Client: The target is the phage tail assembly chaperone-like domain-containing protein from Desulfovibrio.

Target sequence: MAARASRLRAARDALLAATDKFMLADYPISSAELVEVKSYRQMLRDLPAQEGAPFDGGGDDTPWPAIPQL

Starting antibody Fv: VH: QVQLQQSGADLVRPGASVKLSCTASGFTFTNYPMHWVKQRPEQGLEWIGRIIPKTGKTKYAPKFQDKATLTADTSSNTAYLQLSSLTSEDTAVYYCGRGNILASWGQGTTLTVSS VL: DIVMTQSQKLMSTSVGDRVSITCKASQIVGLLVAWYQQKPGQSPKPLIYLTTFRHTGVPDRFTGSGSGTDFTLTINNVQSDDLADYFCLQLFYGSNTFGAGTKLELK

Predicted starting complex, target first:
């Protein structure tokens, strides 16, 4: 339980980090795309608190939100 | 048990179109994106794109934007890859895969494009 | 697109050895790297995701490491069952690219 929760948070944080550049004020991204990225990031932040967490600890059975189409 | 069962081998002529299938079982189909990957011996593995079955939203690698069309039928738990205007360069094994981390793969479908 | 370079196409080894397979990205990709094993006539089998996380059922003699542009799959105490092709995958936002692969064979 605790080990799987730690793994889930680590995996989630890696996915957040992959999108950090789109949060920069001068990054060239459309308003519609930015909304999608913000929604994705929020679903990632909420995932460890979802019912059923920590799932399989960030593996294949973890219900990862789909990466936004940009 | 997660299972992705792909359609059988196909032999087609240049200029035709083909639609390959990947039928999912053992999980909730609409909860996971579905990916397609092309494999040729000299070219290795190439990601074609993915579809979100719940919404139908797609993303394609630029190389496949005008070649491939991804669809999904949530009533039959089946993802499809349509390839158009076939040439010999389309001869390959095609895999479907489940999820963002691409950990579950189908058995592959061999497509041969020959005159 | 991001290019993933596996500089060794073929590595010869013996049972019991420690081998390291490298993958270099053409730009920084963070921790979004996965490793796969493939044997002839089979689908790729997942080994590692997010640089260091082993998939369920993968022996702990398989370890992943790296950061930035440089990533490594290490196989300790190589077994005959480990003789296969190995390739990396970067899972960058909106892009997925594979390395060309490294074949591990017995001396």

Consultant: Every structure here, and every gain, loss or tie, is computed rather than measured.

Client: What is the expected binding outcome of H:A103L, numbering each chain sequentially? H:Ala103, in CDR-H3, rests against target Asp60.

Consultant: Probably unchanged binding. Leucine reaches target Gly59 as well as Asp60, but H:Ile101 lets go of Asp60, and L:Tyr93 of target Thr19 and Ile67. The gain and losses may cancel, and the starting design remains the incumbent.

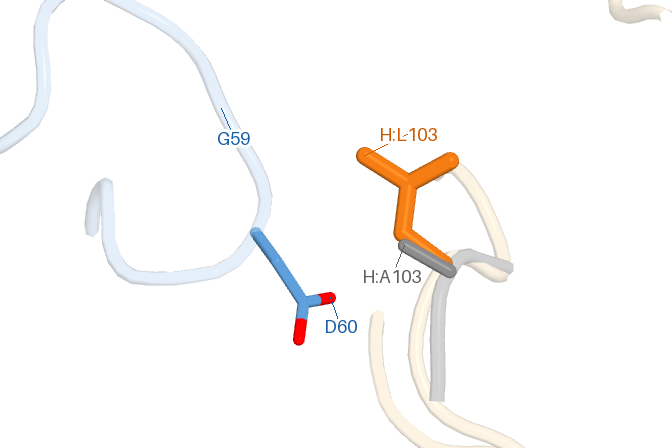
H:A103L beside target Gly59 and Asp60, with the old side chain gray, the new one orange and target residues blue. Throughout, dashed lines are the polar contacts of just the one model drawn; some don't hold up in repeat predictions, and the text doesn't count them.

Client: Is L:L31I a good or bad idea for binding? L:Leu31, in CDR-L1, only grazes target Ala14.

Consultant: Neither, really: predicted binding holds steady. Isoleucine sits more firmly against that helical alanine while the CDR-L3 contacts reshuffle. Exchanging similar hydrophobic side chains seems to matter little here, so leucine stays.

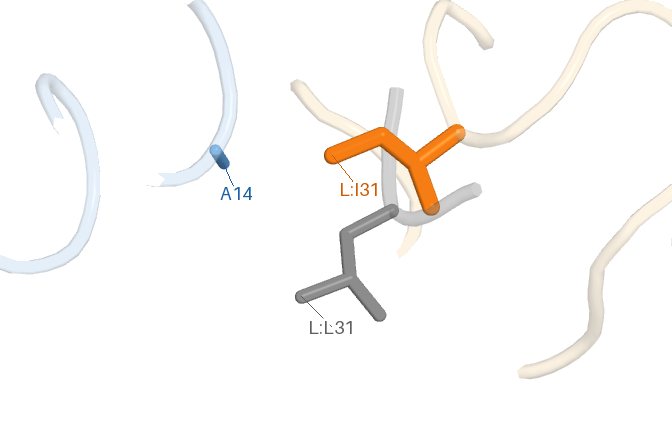
L:L31I next to target Ala14.

Client: What's the verdict on H:I52F with H:R98P? H:Ile52, in CDR-H2, touches target Ala66. H:Arg98, in CDR-H3, forms salt bridges with target Asp60 and Asp61 and hydrogen-bonds to the Asp60 backbone.

Consultant: Unfavorable: far weaker predicted binding, and both are dropped. The design has no reliable modelled placement, so there are no new contacts to read. Proline removes a positive charge facing an acidic loop and constrains the backbone, while phenylalanine adds bulk. Either or both could be responsible.

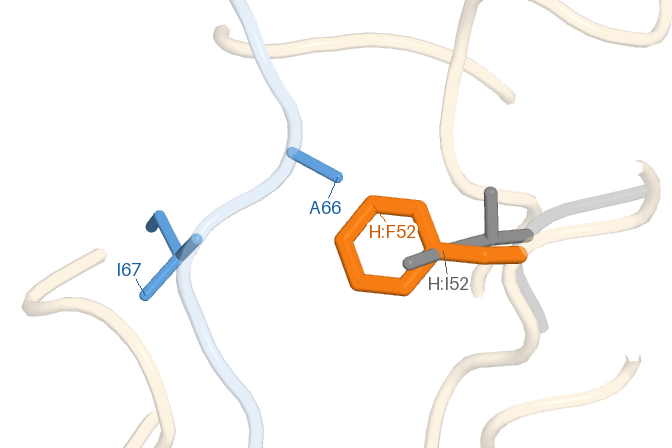
H:I52F near target Ala66 and Ile67, with the variant laid onto the earlier design's pose.

Client: Can L:F92W out-bind the incumbent? L:Phe92, in CDR-L3, lies against target Lys21.

Consultant: No, it is predicted to tie. Tryptophan meets target Thr19, Tyr40 and Ile67 instead, but its neighbor L:Tyr93 gives up Thr19 and Ile67. The larger ring may mostly take over surface that was already covered. It is not kept.

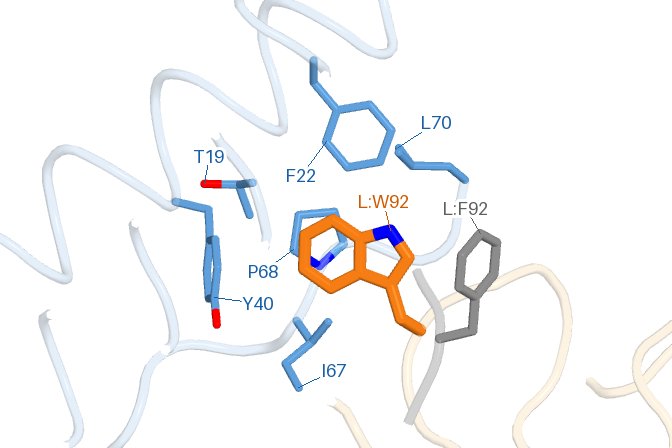
L:F92W among target Thr19, Phe22, Tyr40 and Ile67, with the old binder laid onto the new pose.

Client: Weaker or stronger with H:K59Q? H:Lys59, in CDR-H2, leans on target Gln69.

Consultant: Neither, by prediction. Glutamine leans on the same residue, which suggests that a long polar side chain suffices and the charge is dispensable. The incumbent stands.

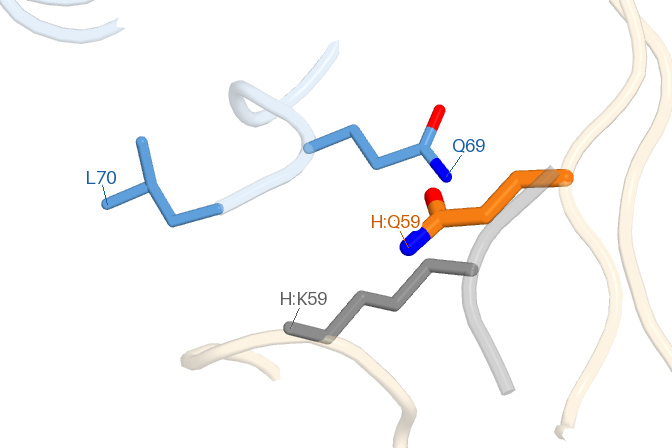
H:K59Q beside target Gln69 and Leu70.

Client: What should we expect from H:I101F? H:Ile101, in CDR-H3, sits against target Gly59 and Asp60.

Consultant: Probably improved binding, and this design becomes the incumbent. Phenylalanine reaches target Leu15, on a helix, and Trp64, on a loop, while H:Asn100 gains a hydrogen bond to the target Ile67 backbone. The ring likely helps by burying itself against those hydrophobic side chains, which suit it better than glycine and aspartate suited isoleucine.

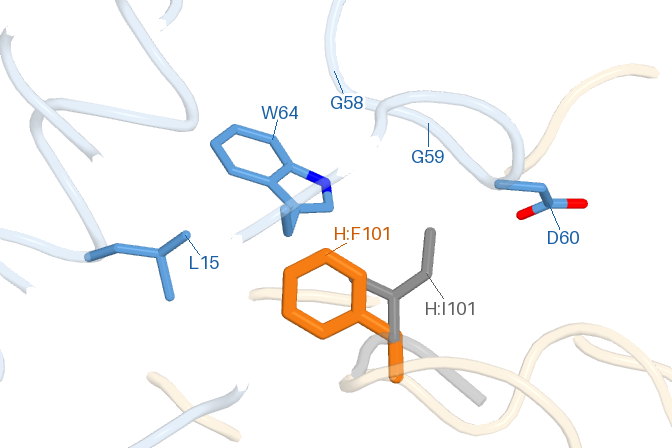
H:I101F with target Leu15, Gly59, Asp60 and Trp64.

Client: Good idea or bad idea: L:G94S? L:Gly94, in CDR-L3, brushes target Pro68, Gln69 and Leu70.

Consultant: Neither; expected binding stays level. Serine only skims Leu70, and elsewhere H:Lys57 loses a salt bridge to target Glu36. A small side chain appears tolerated but finds nothing useful to do, so glycine remains.

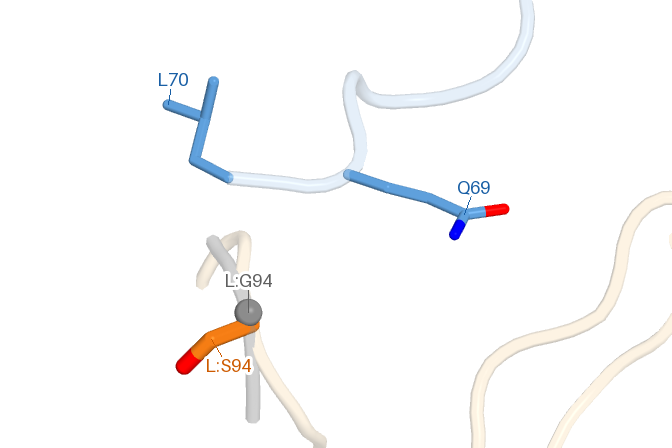
L:G94S near target Gln69 and Leu70.

Client: And the verdict on H:I52Q? H:Ile52 still touches target Ala66.

Consultant: Indifferent: no real predicted change. Glutamine hardly meets Ala66, and H:Asn100 trades its hydrogen bond with target Ile67 for one with Asp60. The isoleucine contact seems a minor contributor, though this says little about the bulkier phenylalanine tried earlier. The incumbent holds.

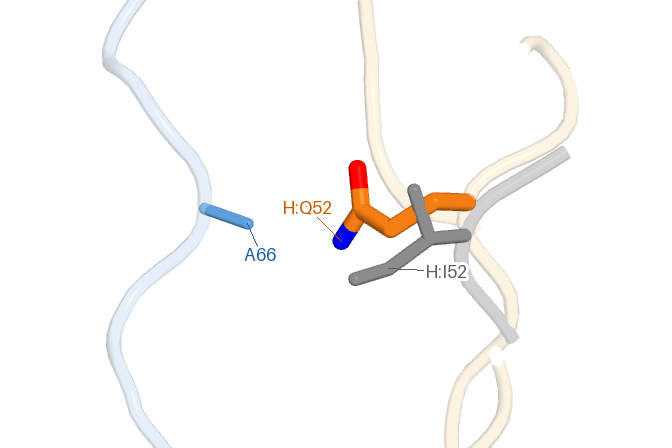
H:I52Q next to target Ala66.

Client: Can L:Y93I beat the incumbent? L:Tyr93, in CDR-L3, spreads over target Ala18, Thr19, Phe22, Ile67 and Pro68.

Consultant: No, the prediction is a tie. Isoleucine keeps Phe22 and shifts toward target Gln69 and Leu70, and H:Lys59 gains a hydrogen bond to the Gln69 backbone. This largely hydrophobic patch apparently accepts a branched side chain as readily as a ring. Tyrosine stays.

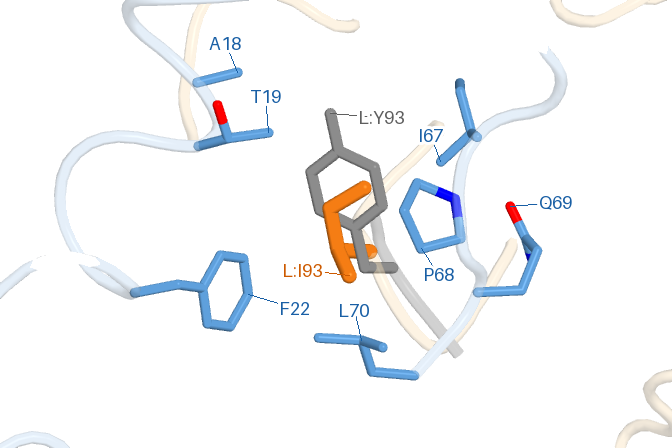
L:Y93I among target Ala18, Phe22, Ile67, Gln69 and Leu70.

Client: Weaker or stronger with H:A103L, now alongside H:Phe101? H:Ala103 contacts target Asp60, as before.

Consultant: Stronger, by prediction, giving a new incumbent. Leucine again covers target Gly59 and Asp60, while H:Arg98 gains packing against Asp60 and H:Pro33 against target Ala66. With the side chain at H:101 now turned toward Leu15 and Trp64, leucine may fill space that isoleucine once competed for. A neutral substitution can deserve another try once its neighbors change.

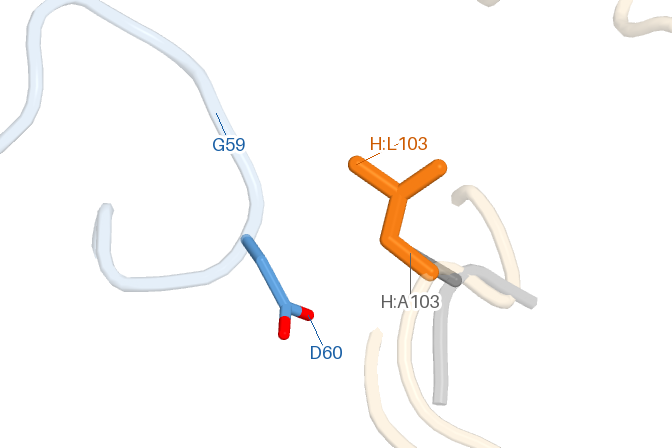
H:A103L in the H:Phe101 background, beside target Gly59 and Asp60.

Client: What is the expected outcome of H:S104W? H:Ser104, in CDR-H3, hydrogen-bonds to target Asp60.

Consultant: Probably diminished binding, so serine stays. Tryptophan makes only glancing contact with Asp60 and Asp61, and H:Arg98 loses its salt bridge to Asp60. New backbone hydrogen bonds from H:Asn100 and H:Phe101 to Asp60 don't make up the difference. A bulky ring likely fits poorly in this polar corner.

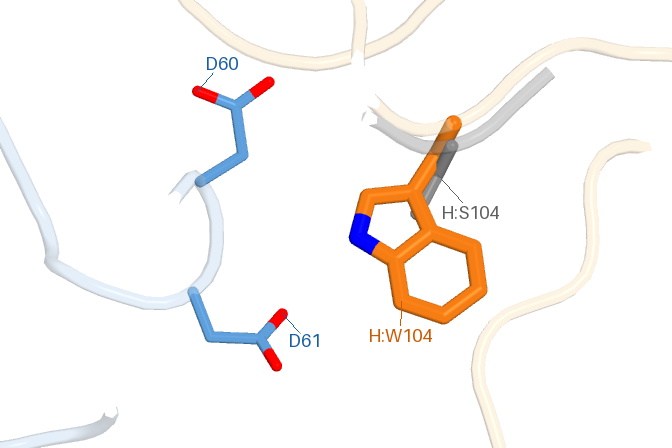
H:S104W near target Asp60 and Asp61.

Client: Is L:F92E a good or bad idea? In the incumbent, L:Phe92 rests on target Ala18 and Lys21.

Consultant: Neither: modelled binding holds steady. Glutamate forms a salt bridge with Lys21 in place of the ring's packing. Charge pairs must repay the cost of shedding water, so this may be an even trade. Phenylalanine stays, having tied with both tryptophan and glutamate.

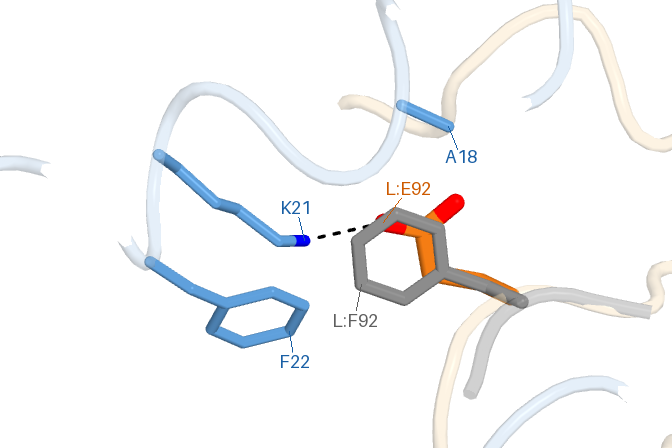
L:F92E with target Ala18, Lys21 and Phe22.

Client: What's the verdict on H:L103Y with L:L50I? H:Leu103 covers target Gly59 and Asp60, and L:Leu50, in CDR-L2, touches target Ala11 and Leu15.

Consultant: Unfavorable: weaker predicted binding, and neither is kept. Tyrosine retains only Asp60, isoleucine only Ala11, and L:Tyr49 no longer lies against Gly59. Leucine's shape may fit better at either site, but the pair doesn't reveal which substitution costs more.

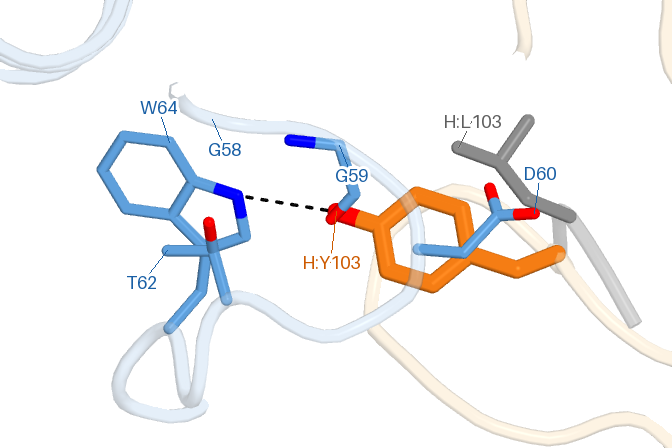
H:L103Y near target Gly58, Gly59, Asp60 and Trp64.

Client: Can H:N100T with L:L32V out-bind the incumbent? H:Asn100, in CDR-H3, hydrogen-bonds to the backbone of target Pro65 and Ile67 and touches Ala66 and Ile67. L:Leu32, in CDR-L1, contacts target Leu15 and Ala18.

Consultant: Yes, it is predicted to, and both carry forward. Threonine nestles against target Trp64 and Ile67, and the backbones of H:Thr100, H:Phe101 and H:Leu102 all gain hydrogen bonds to target Asp60. Valine largely withdraws from Leu15 and Ala18. The more compact side chains may let CDR-H3 settle around the aspartate, but neither can be credited alone.

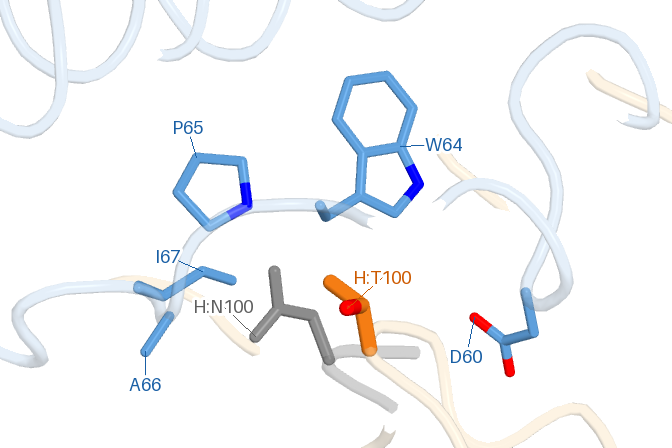
H:N100T among target Asp60, Trp64, Pro65, Ala66 and Ile67.

Client: Weaker or stronger with L:Y49L and L:F92M? Framework residue L:Tyr49 hydrogen-bonds to target Arg7 and the Gly59 backbone, and lies along Gly58 and Gly59. L:Phe92 now contacts target Leu15, Ala18, Thr19, Tyr40 and Ile67.

Consultant: Weaker, by prediction, so both are set aside. Methionine keeps all those contacts except Tyr40. Leucine scarcely reaches Arg7 or Gly58, and H:Thr100 and H:Phe101 lose their backbone bonds to Asp60. Losing the tyrosine's ring and hydroxyl is a plausible cause, but methionine isn't cleared, since the earlier ties at L:92 involved different surroundings.

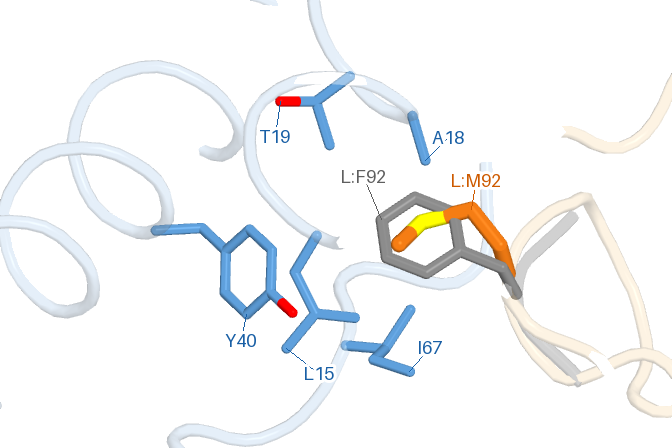
L:F92M among target Leu15, Ala18, Thr19, Tyr40 and Ile67.

Client: What do you expect from L:G94P? The L:Gly94 backbone now hydrogen-bonds to target Gln69 and Leu70.

Consultant: Probably diminished binding, and glycine stays. Proline holds no lasting contact with the target, and H:Lys59 loses its bond to the Gln69 backbone. Unlike the serine tolerated earlier, proline lacks a backbone NH and restricts the loop's shape, which likely spoils the pairing with the target's tail.

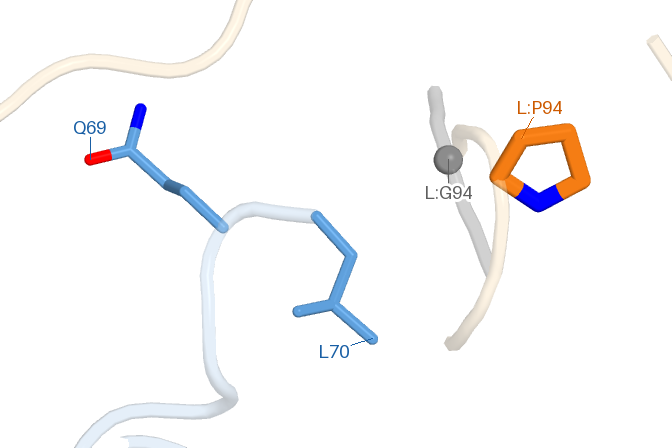
L:G94P near target Gln69 and Leu70.

Client: Which design comes out best overall?

Consultant: The one carrying H:N100T, H:I101F, H:A103L and L:L32V. Its predicted binding is far better than the starting design's, and its interface is modelled with confidence.

Final sequence: VH: QVQLQQSGADLVRPGASVKLSCTASGFTFTNYPMHWVKQRPEQGLEWIGRIIPKTGKTKYAPKFQDKATLTADTSSNTAYLQLSSLTSEDTAVYYCGRGTFLLSWGQGTTLTVSS VL: DIVMTQSQKLMSTSVGDRVSITCKASQIVGLVVAWYQQKPGQSPKPLIYLTTFRHTGVPDRFTGSGSGTDFTLTINNVQSDDLADYFCLQLFYGSNTFGAGTKLELK

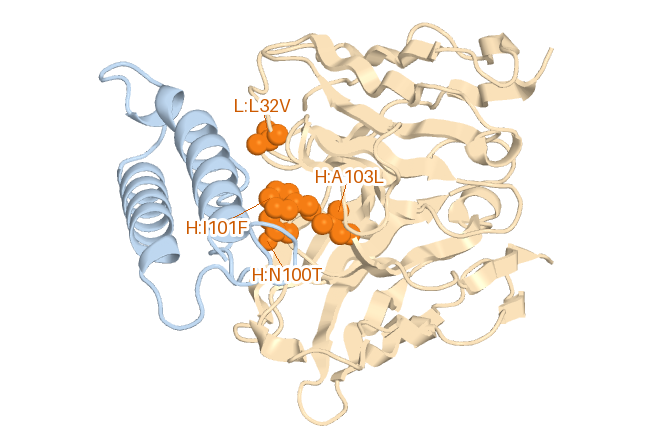
The whole final complex, with the target pale blue, the binder pale orange and side chains that differ from the start as orange spheres.

Client: So what does this target want from a binder?

Consultant: The predictions favor a CDR-H3 that grips the target's acidic loop and reaches the hydrophobic surface beside it. The backbone from H:100 to H:103 hydrogen-bonds to target Asp60, while a positive side chain, H:Arg98, pairs with Asp61. An aromatic ring at H:101 meets target Leu15 and Trp64, and once it is present, leucine is preferred to alanine at H:103. Compact threonine at H:100 and valine at L:32 are favored as a pair.

On the light chain, the predictions support keeping L:Tyr49 against target Arg7 and Gly59, hydrophobic L:Leu50 and L:Phe53 along the helix near Ala11, and a small residue with a free backbone NH at L:94. L:92 and L:93 cover the patch around target Ala18 but accepted quite different side chains in earlier designs. L:31, H:52 and H:59 also show some tolerance.

The predictions disfavor tryptophan at H:104 and proline at L:94. They also warn against H:I52F with H:R98P most of all, then H:L103Y with L:L50I and L:Y49L with L:F92M, although the blame within each pair is unresolved.